# Nanobody changes at an interface with phospholipase A2

The target is phospholipase A2 from Anatidae.

Target sequence: MNSLLVLALLPADFPPGSSLAGGNLWDLQKMLTKVTGRNAILYYSFYGCYCGLGGRGRPKDATDRCCQLHDTCYDGLLRHGCDAKKQRYRYSWHGGSPTCHRDSWCAQLSCECDRSLGLCLRSSRRSYSKRYRLYPRYRCR

Starting nanobody, numbered sequentially along the chain: QVQLQESGGGLVQPGGSLRLSCAASGSISSEDILGWYRQPPGKQREWVATIIGEGVPLYADSVKGRFAISRDNAKNTVYLQMNDLKPEDTAVYYCNANIRGRESWGQGTQVTVSS

All structures and outcomes here are computed predictions, and none has been measured.

## 1. T50V + G101D

With T50V + G101D, the binder is predicted to hold the target far less tightly than the starting design does. T50 in CDR2 rests against the target's L109, while G101 in CDR3 grazes its H80. The candidate has no reliable pose, so either the lost hydroxyl or the charged side chain replacing a flexible glycine could be responsible.

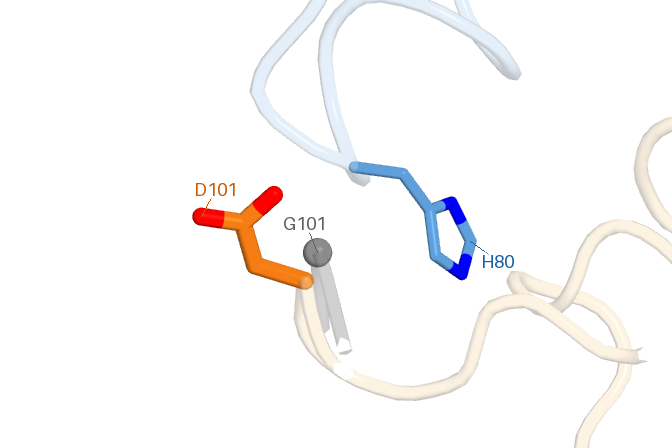
G101D near the target's H80, laid onto the earlier pose, with the old side chain gray, the new one orange and target residues blue. Only one of the repeated predictions is pictured each time, with dashes for its possible hydrogen bonds; only those that persist from model to model count as bonds in the text.

## 2. E31D

With E31D in place, predicted binding is stronger than for the running best. In CDR1, E31 only brushes the target's R79 and H80, whereas D31 forms a salt bridge with R79 and a backbone hydrogen bond to H80. The charge is unchanged, so the shorter side chain probably just places its carboxylate better. D31 is carried forward.

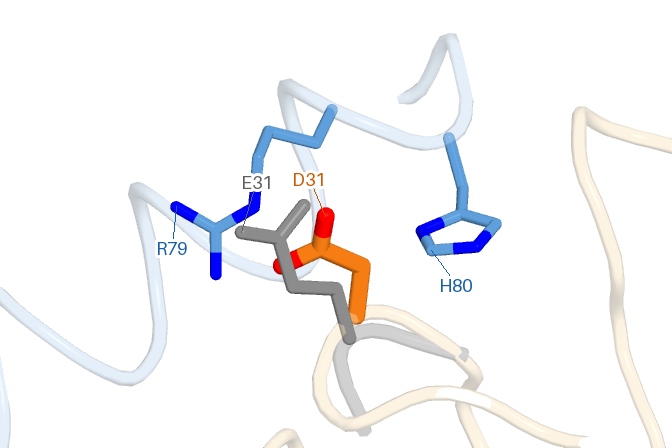
E31D with the target's R79 and H80.

## 3. L58I + I99L

For L58I + I99L, the computed verdict is a large loss. L58 in CDR2 lies against the target's helical residues C73, E112 and C113, while I99 in CDR3 hardly reaches H80. No dependable pose emerges. Both changes preserve size and hydrophobicity, which points to branching, perhaps at the more engaged position 58, though neither is isolated.

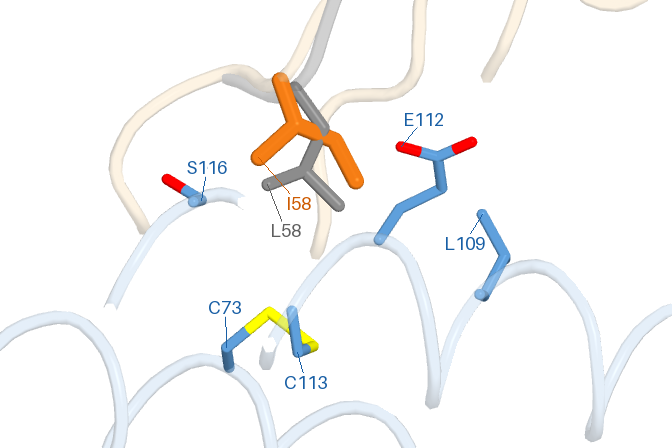
L58I laid onto the earlier pose, with the target's C73, L109, E112, C113 and S116.

## 4. G55H + V56I

Built from the running best, the G55H + V56I candidate is modelled as the weaker binder. Neither glycine nor histidine at CDR2 position 55 makes a lasting contact. Next door, V56 touches the target's T72 and C73, but I56 keeps only T72. The extra carbon may spoil the fit, although the histidine could also be shifting the loop.

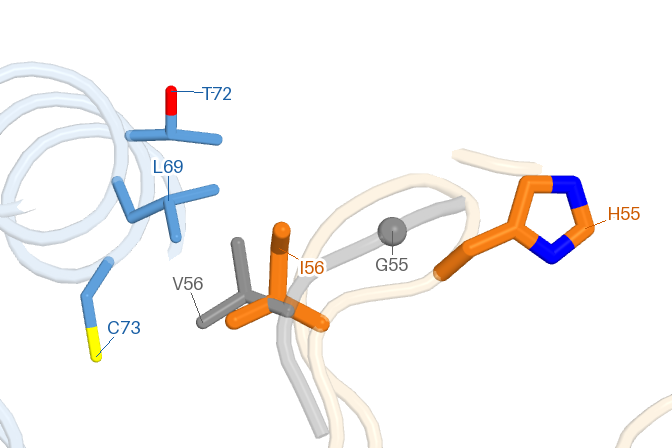
G55H + V56I with the target's L69, T72 and C73.

## 5. I52L + Y59N

For I52L + Y59N, expected binding is much lower. I52 in CDR2 sits on the target's C73, G76 and L77, and Y59 makes a backbone hydrogen bond to its R115. The candidate cannot be placed with confidence. Leucine may fit that helix poorly, or removing the tyrosine ring may unsettle the binder's backbone.

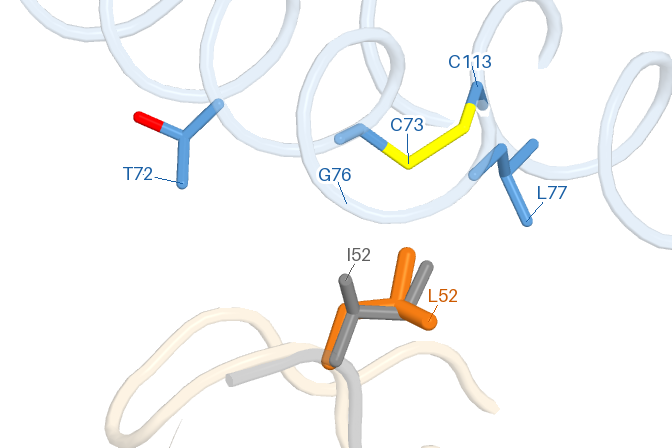
I52L with the target's T72, C73, G76, L77 and C113.

## 6. D31S + D32R

With D31S + D32R, the binder appears in the model to bind less tightly. S31 loses the salt bridge to the target's R79 and only skims H80, while R32 gains a backbone hydrogen bond to H80. The binder also loses the I52 contact with C73 and the N98 backbone bond to H80. Trading two acids for a serine and an arginine plausibly suits the neighborhood of R79 poorly.

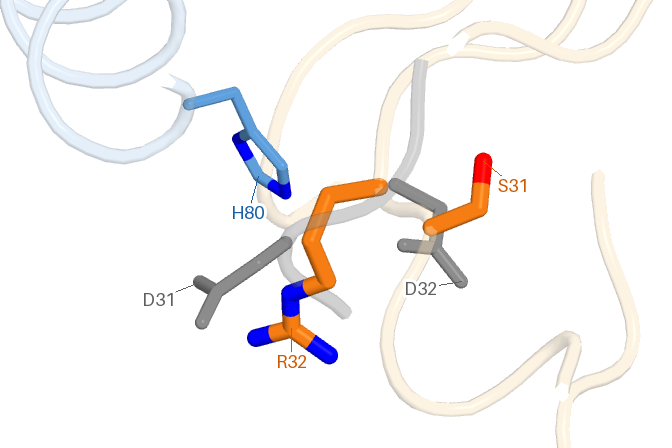
D31S + D32R near the target's H80, with the old binder laid onto the new pose.

## 7. N98H + E103A

With N98H + E103A in place, predicted binding is far stronger than for the running best. In CDR3, N98 lies against the target's W105 and makes a backbone hydrogen bond to H80. H98 both rests on W105 and hydrogen bonds to it, while A103 gives up the glutamate's marginal contact there. The binder's framework W47 picks up Q108, and its I52 leaves G76.

A polar aromatic ring is a sensible partner for tryptophan, but removing the acid may also contribute. Both changes are carried forward.

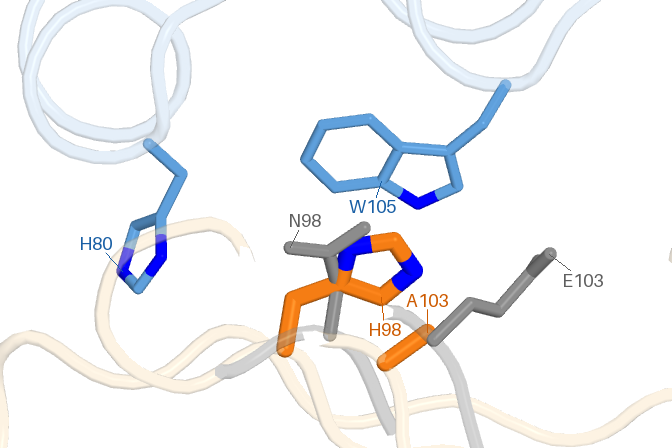
N98H + E103A with the target's H80 and W105.

## 8. I33M + L58V

The prediction for I33M + L58V is a heavy loss. I33 in CDR1 nestles among the target's L77, H80 and W105, and L58 spans its C73 and E112. With no credible pose, I can only suggest that methionine is too long and flexible for one site, or valine too short for the other.

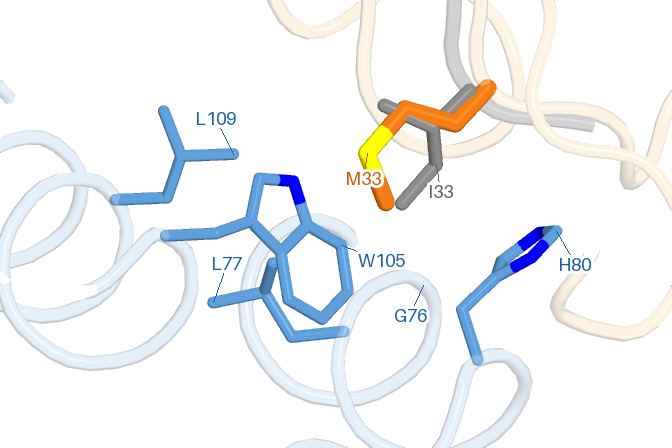
I33M with the target's G76, L77, H80, W105 and L109.

## 9. L58F

Made from the running best, the L58F candidate is a much weaker binder in the model. F58 keeps the target's C73 but exchanges E112 for S116. The binder's I52 comes off L77 and its V56 off C73, although framework Q44 gains packing against R102. This single change suggests that the ring is too bulky and pushes neighboring CDR2 residues off their seats.

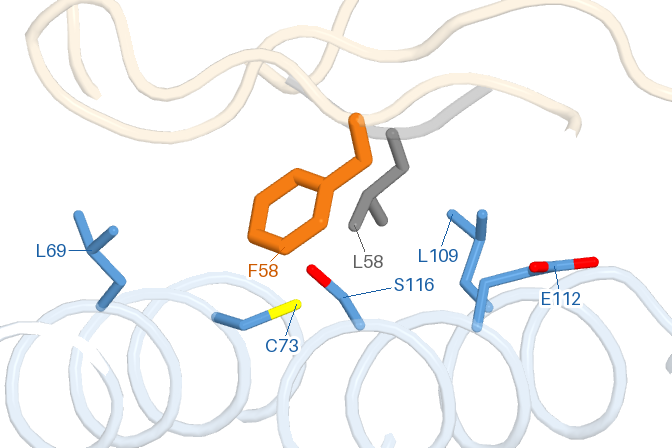
L58F with the target's L69, C73, L109, E112 and S116.

## 10. G55R + P57K

For G55R + P57K, computed binding is higher. G55 merely grazes the target's L69, whereas R55 lies against it, presumably using the aliphatic part of its side chain. Neither proline nor lysine at 57 holds a steady contact, and this pair alone cannot tell us which change matters. Both are carried forward.

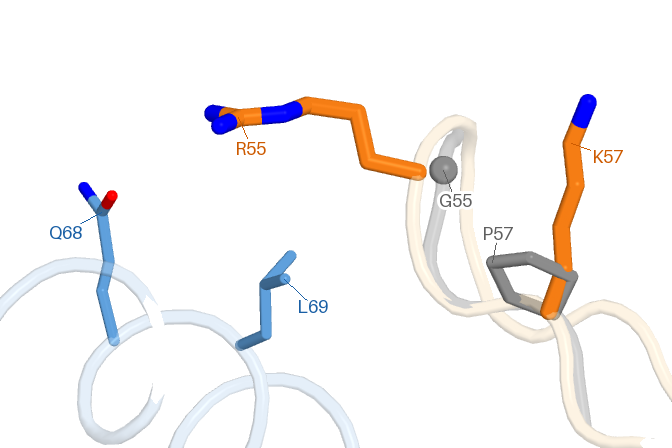
G55R + P57K with the target's Q68 and L69.

## 11. R55G

With R55G, the binder is predicted to bind about as tightly. The contact with the target's L69 fades to a light touch at no evident cost. Since K57 remains, the preceding gain probably owes more to P57K. The contacts do not explain that, though replacing proline could relax the CDR2 backbone. The running best keeps R55.

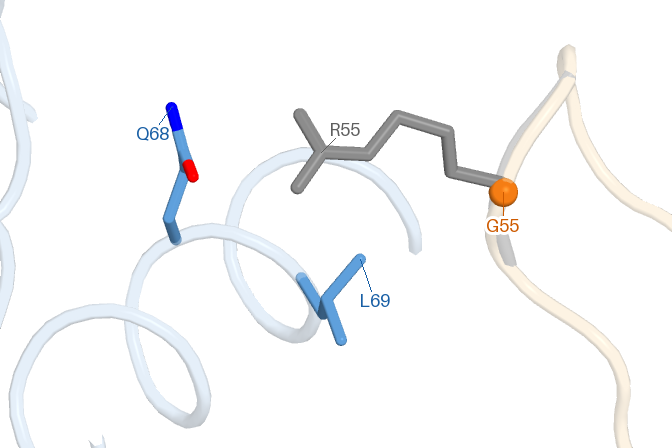
R55G with the target's Q68 and L69.

## 12. I33Q + V56M

With I33Q + V56M in place, expected binding is far weaker than for the running best. I33 contacts the target's L77, H80 and W105, and V56 now covers its L69, T72 and C73. The resulting pose is too uncertain to read. Both changes replace compact, branched side chains with longer, flexible ones, and either could disrupt close packing.

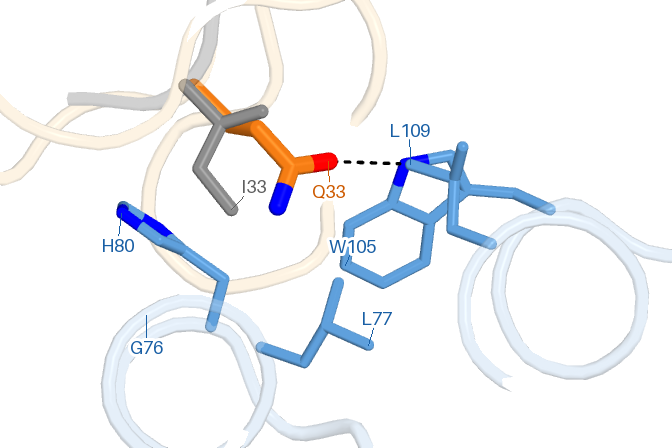
I33Q with the target's G76, L77, H80, W105 and L109.

## 13. I99T

For I99T, the computed verdict is neutral. Isoleucine and threonine alike scarcely touch the target's H80, so this CDR3 side chain seems to contribute little and tolerates a smaller, polar substitute. The running best retains I99.

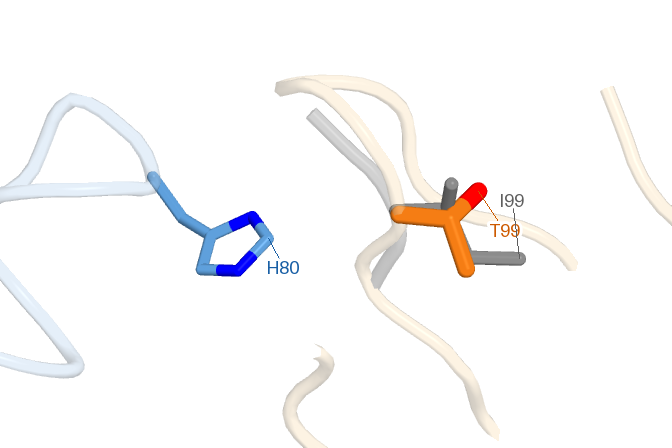
I99T with the target's H80.

## 14. I52G + I99V

Derived from the running best, the I52G + I99V candidate is predicted to be much the weaker binder. G52 loses the isoleucine's contacts with the target's C73 and L77, while V99 stays marginal at H80. The binder's V56 also leaves L69, and its G101 loses a backbone hydrogen bond to H80. Given that position 99 accepts threonine, the gap at 52 is the likelier cause.

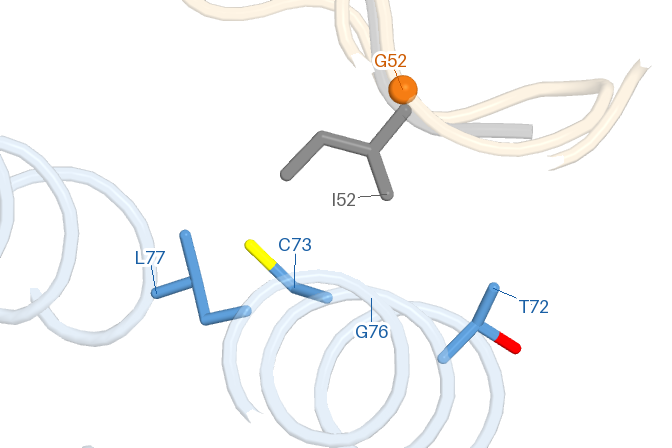
I52G with the target's T72, C73, G76 and L77.

## 15. L58Y + H98Y

For L58Y + H98Y, modelled binding is far lower. L58 sits on the target's C73 and E112, while H98 packs and hydrogen bonds with W105 and makes a backbone bond to H80. No trustworthy pose is found. Tyrosine at 58 probably crowds the site as phenylalanine seems to, so we learn little about position 98.

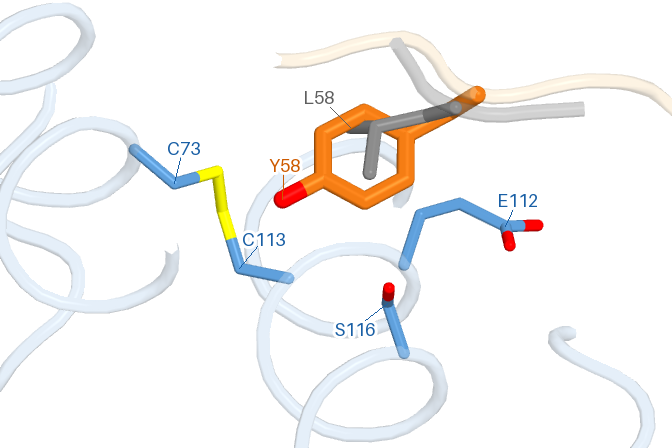
L58Y with the target's C73, E112, C113 and S116.

## 16. I52T + N96K

With I52T + N96K, the binder is expected to bind much less tightly. T52 only brushes the target's G76, giving up C73 and L77. In CDR3, lysine at 96 is as peripheral to W105 as asparagine is. Threonine keeps isoleucine's branching but probably lacks the hydrophobic reach needed, although the added charge at 96 may also hurt.

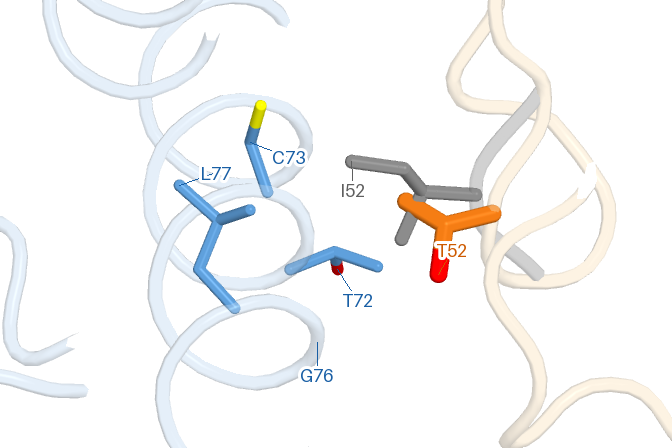
I52T with the target's T72, C73, G76 and L77.

## 17. T50Y + L58Q

With T50Y + L58Q in place, predicted binding is much weaker than for the running best. T50 meets the target's L109, and L58 its C73 and E112. The candidate has no convincing pose. A large ring at 50 could clash, and an amide at 58 could be too polar, but the two effects cannot be separated.

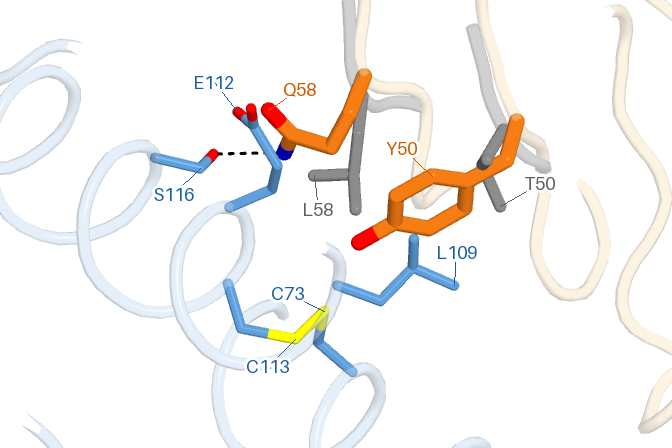
T50Y + L58Q with the target's C73, L109, E112, C113 and S116.

## 18. R55V

The prediction for R55V is essentially no change. Valine lies against the target's L69 as arginine does. With glycine also tolerated, neither the charge nor the packing at 55 seems important. R55 stays in the running best.

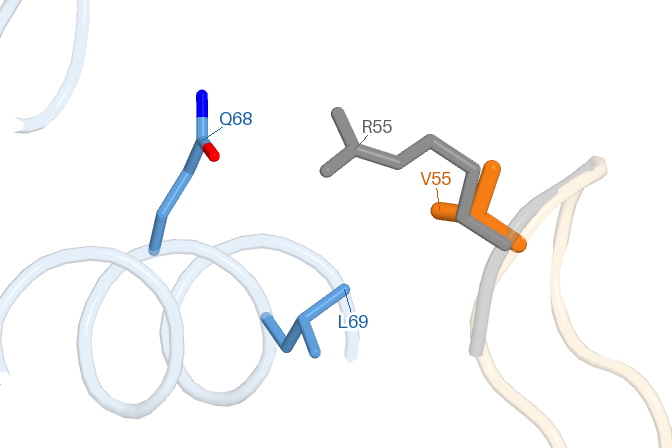
R55V with the target's Q68 and L69.

## What this target wants from a binder

The best design overall comes from candidate 10. It carries E31D + G55R + P57K + N98H + E103A and is predicted to bind far more strongly than the start, with a confidently modelled interface.

Final sequence: QVQLQESGGGLVQPGGSLRLSCAASGSISSDDILGWYRQPPGKQREWVATIIGERVKLYADSVKGRFAISRDNAKNTVYLQMNDLKPEDTAVYYCNAHIRGRASWGQGTQVTVSS

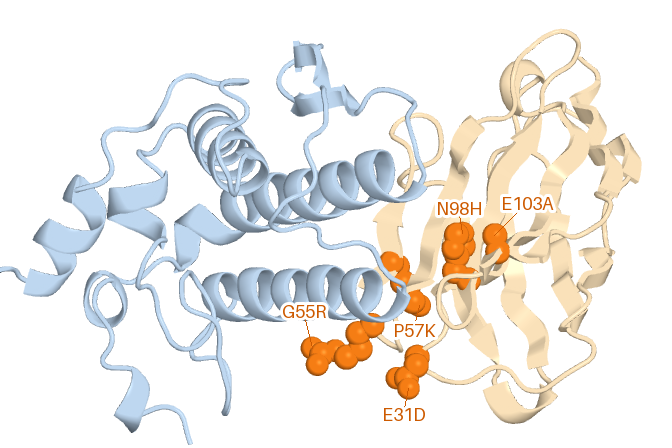
The whole final complex, with the target pale blue, the binder pale orange and side chains that differ from the start as orange spheres.

The predictions favor compact hydrophobic side chains against the target's helices spanning Q68 to H80 and W105 to L119. The binder's I33 meets L77, H80 and W105, its I52 covers C73 and L77, its V56 covers L69, T72 and C73, and its L58 bridges C73 and E112. The small T50 sits on L109. Every candidate altering one of these positions is predicted to bind more weakly, though only L58F is tested alone. Avoid aromatic bulk at 58 and small or polar residues at 52, and treat even conservative changes in this patch cautiously.

Around it, the predictions favor aspartate at binder position 31 for the target's R79, and histidine at 98 against W105, the latter together with alanine at 103. Backbone hydrogen bonds from the binder's D31, H98 and G101 converge on H80. Lysine appears preferable to proline at 57 despite making no steady contact, while 55 and 99 tolerate some variation.

The binder's framework also takes part, though no candidate changes it. W47 lies on the target's Q108, L109 and E112, Q44 hydrogen bonds to R102, and D61 bonds to T99 and forms a salt bridge with R115. That arginine also bonds to the backbone of the binder's Y59 and sits near its like-charged K64, so more positive charge there would probably be unwelcome.